Interviewer: The target is a DUF7426 family protein from Brachybacterium massiliense, possibly one domain of it: MKDLSAFAADTLDINLGRGRKVSIDPPSAADGAKLAALVTLGAAVATNDVNDGVNAIAQNLLKDLDTEGLHRLAVGDAYDTMLEQGWPGKDVETVCTYATYYWTFGEDTADQILESREKGPRGKLRRRGRN

The starting design is an 84-residue minibinder: MSEEEHMRLVERILDRLSEDDQRIIREAFLNFLEGNLTFEEAIERIKERMNEESAERANQILFLLYFALFSPEGERAVYEFARR

Backbone model:
């Protein structure tokens, strides 16, 4: 049996303090593709790069998507861990938002976006009329 | 005075809803952007305040706006949309 463990994708480990720690497995190939497609769709919608083909894809991607599905795409089974431990909804959202950036764009981009926010690593979106 | 091409898919879905439903969607999403609601709470807010068919359309709008935030261009467009 060949050992490739040194090349396996690492978990994303997050510590929000106050004993709130979670390890997030890389998404499956299918979940990662769906997450990337949703992020790409969002960018296309914002820039009006949406045509009939993309519109049909959008409808299929969004069909039956709910907030549980959103969270599970971003953090997989870690969602169950956070729920079982009674995490506040805002902390779950912070982790899911950061994980989405991380899996889609990589650690450097995710960290830069998080650092650009006033509150630092919490990842909370605080846009109040800037620009 | 052509319509701005940004967020056109969102506007198309929105135009099928009543003015009251449109206001509910914008308020819920703005509260999310301002940190007053989580995204899940914003979704729950719209489901409480409109019928099932309208809520389904609103759900599509909120998810499109949510994912648009993941790019710089989308972030600006979304804030402009929410503040209308």
């Amino acid at each position: 049996m060949k050992d490739l463990s040194a090349f396996a994708a690492d978990t994303l480990d997050i510590n929000l303090g106050r004993g709130r720690k979670v390890s997030i497995d890389p998404p499956s190939a299918a979940d990662g593709a769906k997450l990337a497609a949703l992020v790409t769709l969002g960018a296309a919608v914002a820039t009006n790069d949406v045509n009939d083909g993309v519109n049909a894809i959008a409808q299929n991607l969004l069909k039956d998507l709910d907030t549980e599905g959103l969270h599970r795409l971003a953090v997989g089974d870690a969602y169950d861990t956070m729920l079982e431990q009674g995490w506040p909804g805002k902390d779950v959202e912070t982790v899911c938002t950061y994980a989405t950036y991380y899996w889609t764009f990589g650690e450097d981009t995710a960290d830069q976006i998080l650092e650009s926010r006033e509150k630092g690593p919490r990842g909370k979106l605080r846009r109040r009329g800037r620009n | 005075m052509s319509e701005e091409e940004h967020m056109r898919l969102v506007e198309r879905i929105l135009d099928r809803l009543s003015e009251d439903d449109q206001r509910i969607i914008r308020e819920a999403f703005l509260n999310f952007l301002e940190g007053n609601l989580t995204f899940e709470e914003a979704i729950e807010r719209i489901k409480e305040r409109m019928n099932e068919e309208s809520a389904e359309r609103a759900n599509q709008i909120l998810f499109l706006l949510y994912f648009a935030l993941f790019s710089p261009e989308g972030e600006r467009a979304v804030y402009e949309f929410a503040r209308r």

Where do they meet?

Designer: On a mostly helical surface. The binder's fourth helix lays Phe63, Leu64 and Phe67 against a hydrophobic patch that includes target Leu38, Val39, Leu41, Leu62 and Leu70. Its N-terminal stretch runs past target Val45 to Val50, while binder Thr38 and Phe39 meet target Glu93. All structures and binding outcomes here are computational estimates, with nothing measured.

Interviewer: Each mutant is compared with the working design, the best so far, and replaces it only by improving on it. What does E4D/E40R do?

Designer: The predicted effect is strongly negative. Binder position 4 has no stable contact either way, and Arg40 touches target Thr67 as glutamate did. Binder Met7 loses a hydrogen bond to target Asn48. The charge reversal may matter, but the contacts don't explain so large a drop.

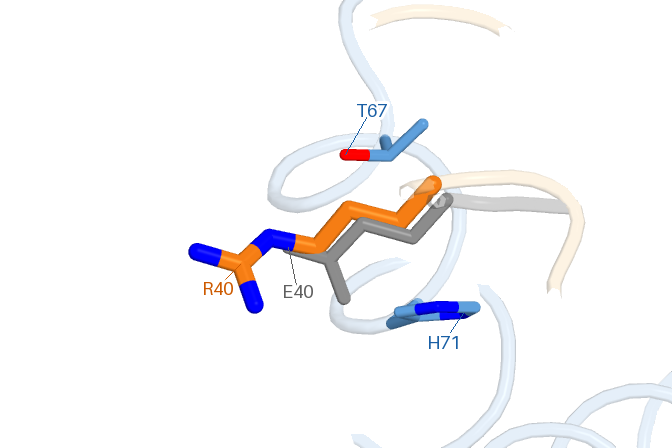
E40R near target Thr67 and His71, with the old side chain gray, the new one orange and target residues blue. Throughout, dashed lines are the polar contacts of just the one model drawn; some don't hold up in repeat predictions, and the text doesn't count them.

Interviewer: And E5N/L64V?

Designer: The predicted effect is neutral. Binder Asn5 keeps the bond to target Asn48, which uses its backbone. In helix 4, the shorter Val64 trades target Leu41 and Leu62 for Val45, apparently an acceptable hydrophobic exchange.

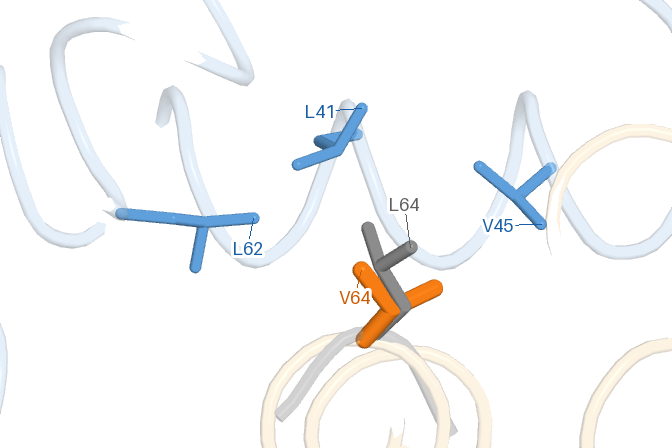
L64V beside target Leu41, Val45 and Leu62.

Interviewer: What about N36D/F67L?

Designer: It has a large negative predicted effect. Binder Asp36 loses a faint contact with target Lys90. Leu67 keeps target Leu38 and gains Leu41, but gives up Val39 and Leu70, while contacts shift elsewhere. Leucine may fill this patch less well than a broad ring.

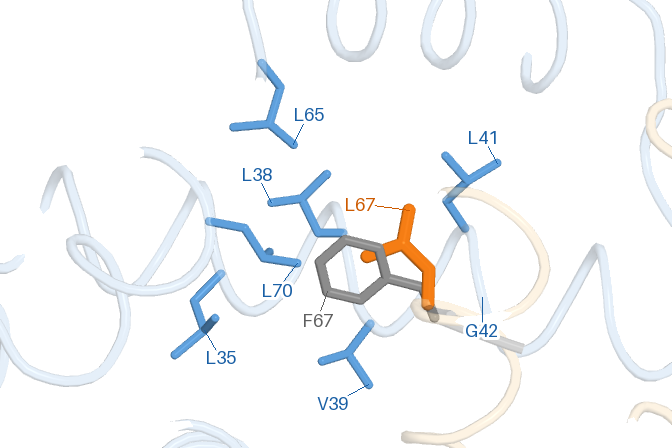
F67L among target Leu38, Val39, Leu41 and Leu70.

Interviewer: L64H/R83M?

Designer: Strongly negative in the prediction, and the binder can't be placed reliably. Binder Arg83 had no lasting contact, whereas Leu64 lay against target Leu41 and Leu62. I suspect polar histidine suits those greasy neighbors poorly.

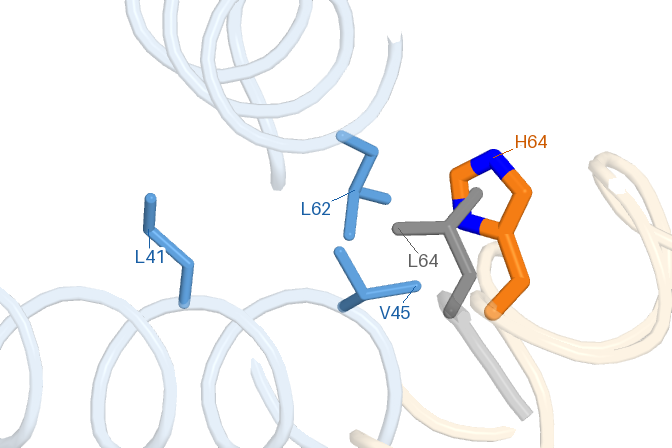
L64H with target Leu41, Val45 and Leu62.

Interviewer: How does M7L/S71A fare?

Designer: The predicted effect is positive, so this becomes the working design. Binder Leu7 retains contact with target Val45 and the bond to Asn48, though it loses Ala46 and the backbone bond to Val45. Ala71 rests against target Ala43, which serine only grazed. That small nonpolar match may help, but neither edit is isolated.

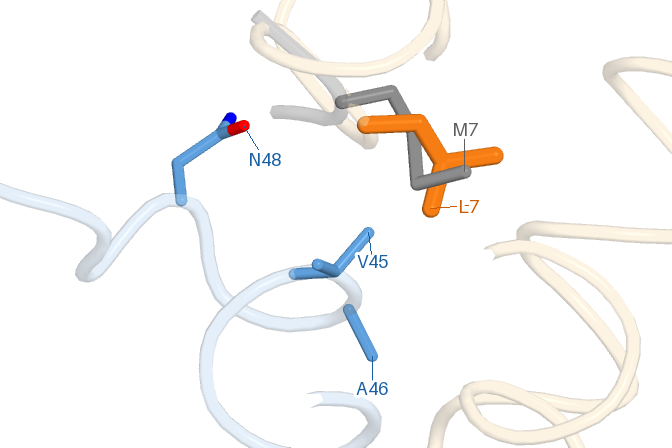
M7L alongside target Val45, Ala46 and Asn48.

Interviewer: What happens with R8H/F67W?

Designer: Here the predicted effect is negative. Binder His8 preserves arginine's contacts with target Asn48. Trp67 keeps phenylalanine's partners and adds target Leu35 and Thr100, but binder Leu69 loses a backbone bond to target Tyr101. The larger ring may displace its neighbors despite touching more.

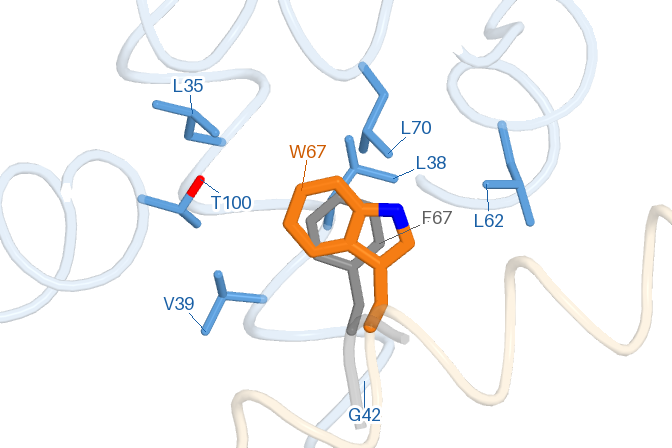
F67W amid target Leu35, Leu38, Val39, Leu70 and Thr100.

Interviewer: And L37N/E73M?

Designer: The predicted effect is sharply negative. Both binder loop residues lose marginal contacts, position 37 with target Glu93 and position 73 with target Thr47. Binder Arg8 also stops leaning on target Asn48. Such modest changes leave the size of the loss unexplained.

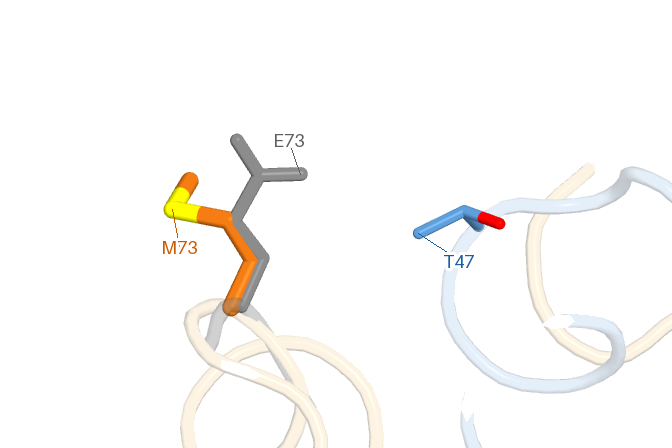
E73M near target Thr47.

Interviewer: G74L/Y79H?

Designer: A large negative predicted effect, with no dependable binding position. In helix 5, binder Gly74 skimmed target Ala46, and Tyr79 skimmed target Leu125. Leucine might not fit where glycine allowed a close approach, though losing tyrosine could also matter.

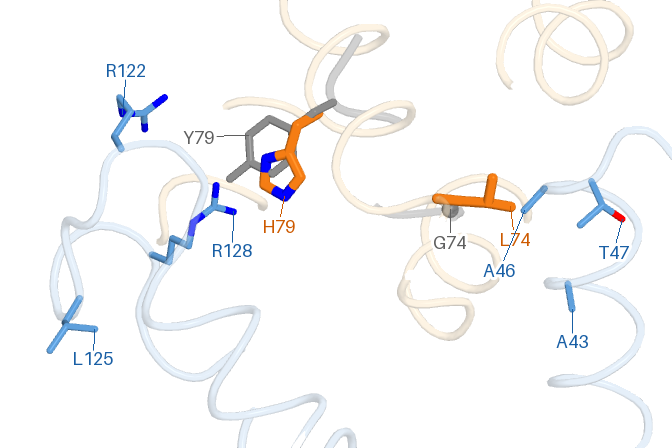
G74L and Y79H with target Ala43, Ala46, Thr47 and Leu125.

Interviewer: What does R8Y/A68Q give?

Designer: Its predicted effect is negative. Binder Tyr8 only brushes target Asn48, losing arginine's backbone bond. Gln68 presses against target Val45 and Ala46, where alanine lightly met Gly42 and Ala46. Binder Leu7 loses its hold on target Val45 and Asn48, so either edit may be nudging the N-terminal stretch away.

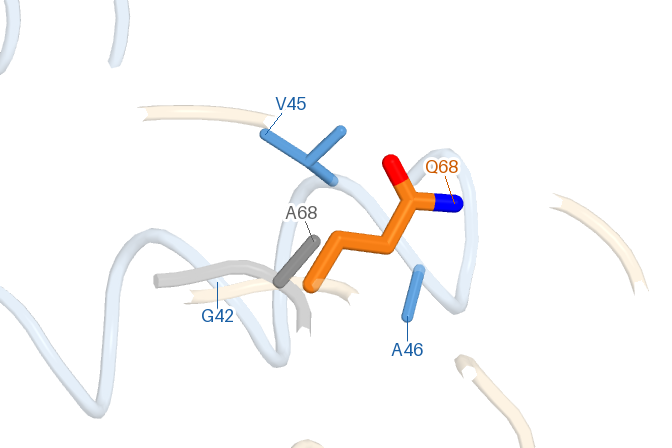
A68Q facing target Gly42, Val45 and Ala46.

Interviewer: How about F39W/E75Q?

Designer: The effect is predicted to be strongly negative. Binder position 75 stays at the fringe of target Arg117. Trp39 keeps target Thr67 and the backbone bond to Glu93 but loses Leu70. The binder shifts, and its Ile43 and Phe63 leave target Thr67, suggesting tryptophan is too bulky here.

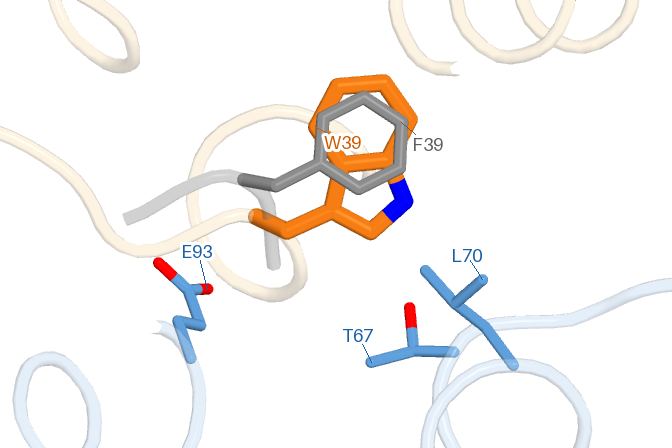
F39W beside target Thr67, Leu70 and Glu93.

Interviewer: And L37A/A71K?

Designer: Strongly negative, as predicted effects go. Binder Ala37 loses leucine's light touch on target Glu93. Lys71 extends beyond target Ala43 to Val39 and Phe105, putting a charge among nonpolar groups, which may be costly. Both mutants replacing Leu37 fare badly, though, so that leucine could be supporting the binder's own loop.

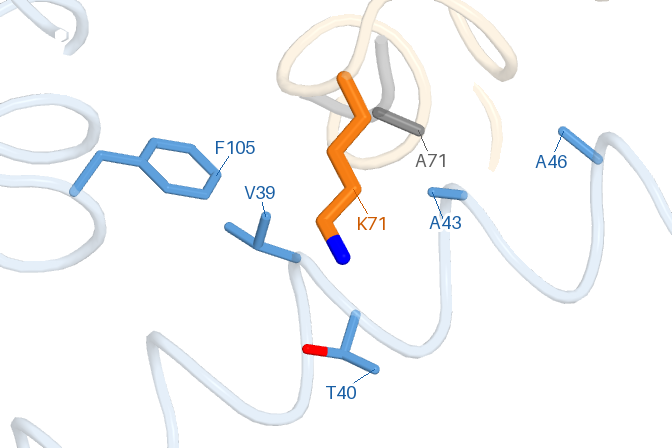
A71K with target Val39, Ala43 and Phe105.

Interviewer: L33G/L64F?

Designer: The predicted effect is heavily negative, and the complex has no trustworthy arrangement. Binder Leu33 had no stable target contact, but glycine could weaken helix 2. Phe64 might also crowd target Leu41 and Leu62, where leucine fitted.

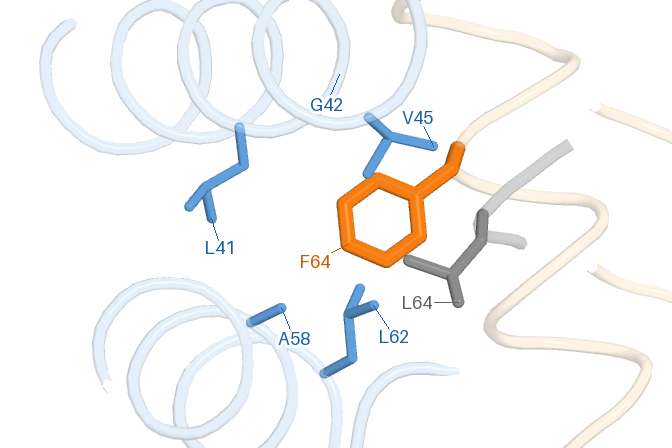
L64F among target Leu41, Val45 and Leu62.

Interviewer: What about R8N/E80Q?

Designer: The prediction is essentially unchanged. Binder Asn8 keeps arginine's contact and backbone bond with target Asn48, so a positive charge seems dispensable there. Position 80 stays uninvolved, and binder Tyr66 gains a hydrogen bond to target Thr97 without evident benefit.

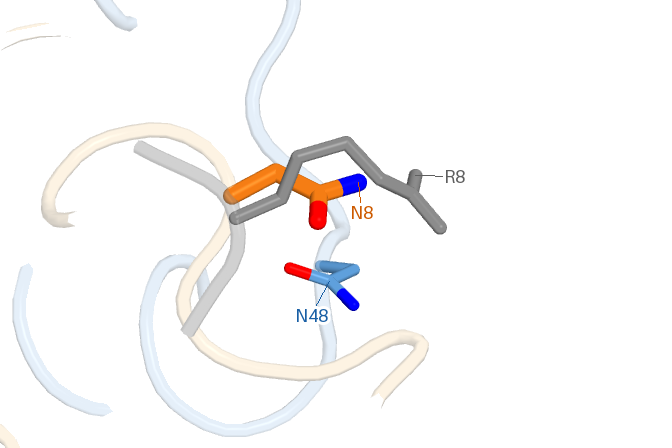
R8N next to target Asn48.

Interviewer: H6F/F32V?

Designer: That has a large negative predicted effect, leaving the binder's placement uncertain. Binder His6 only grazed target Ala46 and Asn48, while Phe32 lay against target Glu93. Valine is smaller and less favorable in helices, so it may undermine helix 2, but Phe6 could share the blame.

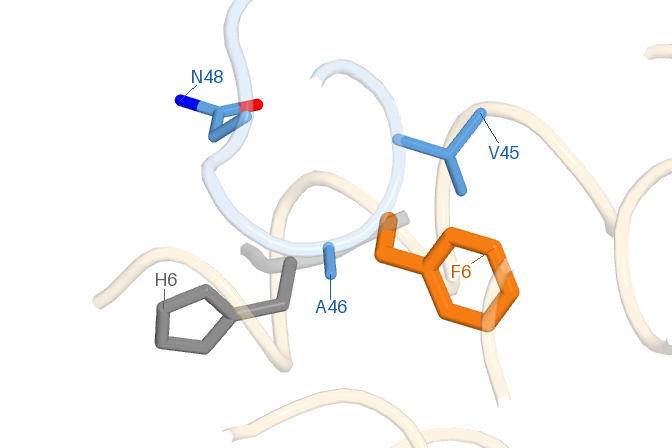
H6F near target Val45, Ala46 and Asn48.

Interviewer: And L9M/R76S?

Designer: Neutral in the prediction. In helix 1, flexible Met9 settles against target Val50, where leucine only brushed Val45, Val50 and Asn55. Binder position 76 has no regular partner before or after. That firmer nonpolar contact brings no apparent gain.

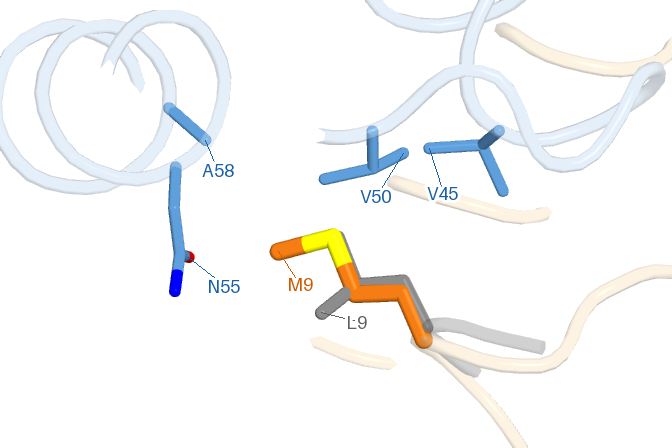
L9M with target Val45, Val50 and Asn55.

Interviewer: What does L9Y/A77K do?

Designer: Its predicted effect is positive, and both edits join the working design. Binder Tyr9 lies against target Val50 and Asn55 and hydrogen-bonds to Asn55, suiting a partly polar surface. Lys77 bonds to the backbone of target Ala46, where alanine made no stable contact. Binder His6 gains a backbone bond to target Asn48 as Glu5 and Leu7 lose theirs, and binder Tyr66 bonds to target Thr97. Either edit, or both, may be responsible.

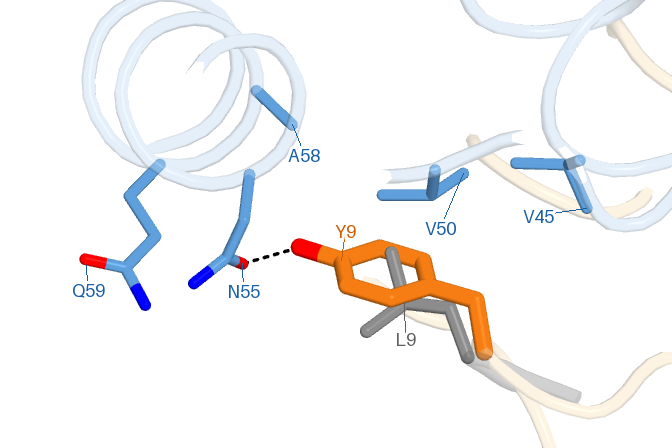
L9Y beside target Val50, Asn55 and Gln59.

Interviewer: F39L/Y66H?

Designer: The predicted effect is neutral. Binder Leu39 preserves the contact with target Thr67 and the backbone bond to Glu93, so a ring seems unnecessary. His66 only skims target Leu70 and Thr97, giving up tyrosine's packing and hydrogen bond at no clear cost.

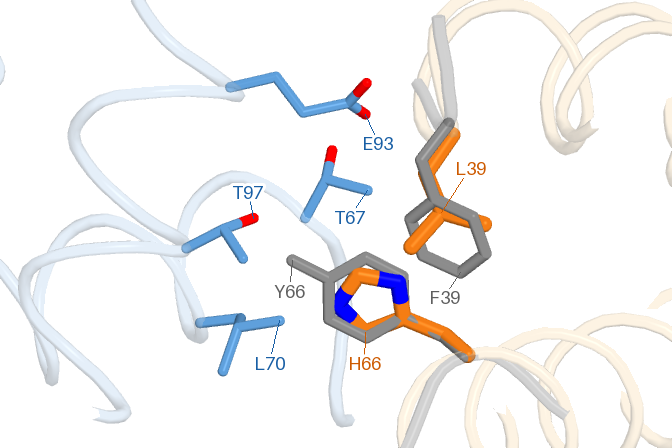
F39L and Y66H with target Thr67, Leu70, Glu93 and Thr97.

Interviewer: And E34D/E73G?

Designer: No real predicted change. Binder Asp34 loses glutamate's glancing contact with target Arg122, and position 73 has no stable partner either way. Both look peripheral.

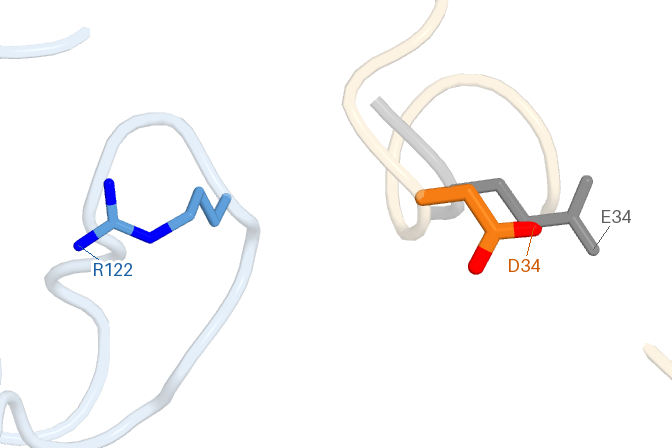
E34D near target Arg122.

Interviewer: Which design comes out best?

Designer: The one carrying M7L/L9Y/S71A/A77K, predicted to bind far better than the start, with a confidently modelled interface: MSEEEHLRYVERILDRLSEDDQRIIREAFLNFLEGNLTFEEAIERIKERMNEESAERANQILFLLYFALFAPEGERKVYEFARR

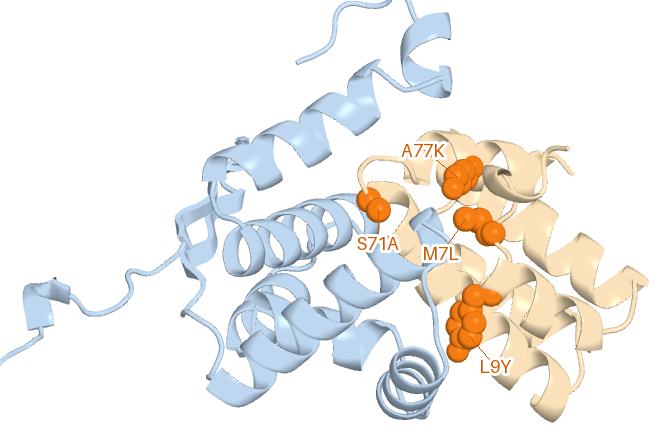
The final complex, with the target pale blue, the binder pale orange and side chains that differ from the start as orange spheres.

Interviewer: So what does this target want from a binder?

Designer: The predictions favor a well-fitted hydrophobic core: binder Phe63 against target Leu65 through Thr67 and Leu70, Phe67 against target Leu38, Val39 and Leu70, and leucine or valine at binder position 64. Binder position 39 accepts phenylalanine or leucine, with its backbone bonded to target Glu93, and the N-terminal backbone holds target Asn48.

Around that core, they favor binder Leu7 together with a small Ala71 facing target Ala43, and binder Tyr9 together with Lys77, offering hydrogen bonds to target Asn55 and the Ala46 backbone.

They disfavor mutants with tryptophan at binder positions 39 or 67, leucine at 67, rings at 64, or long side chains at 68, 71 or 74. Binder Phe32, Leu33, Leu37 and Glu40 also seem safest left alone. These cautions are inferences, since every edit came with a partner.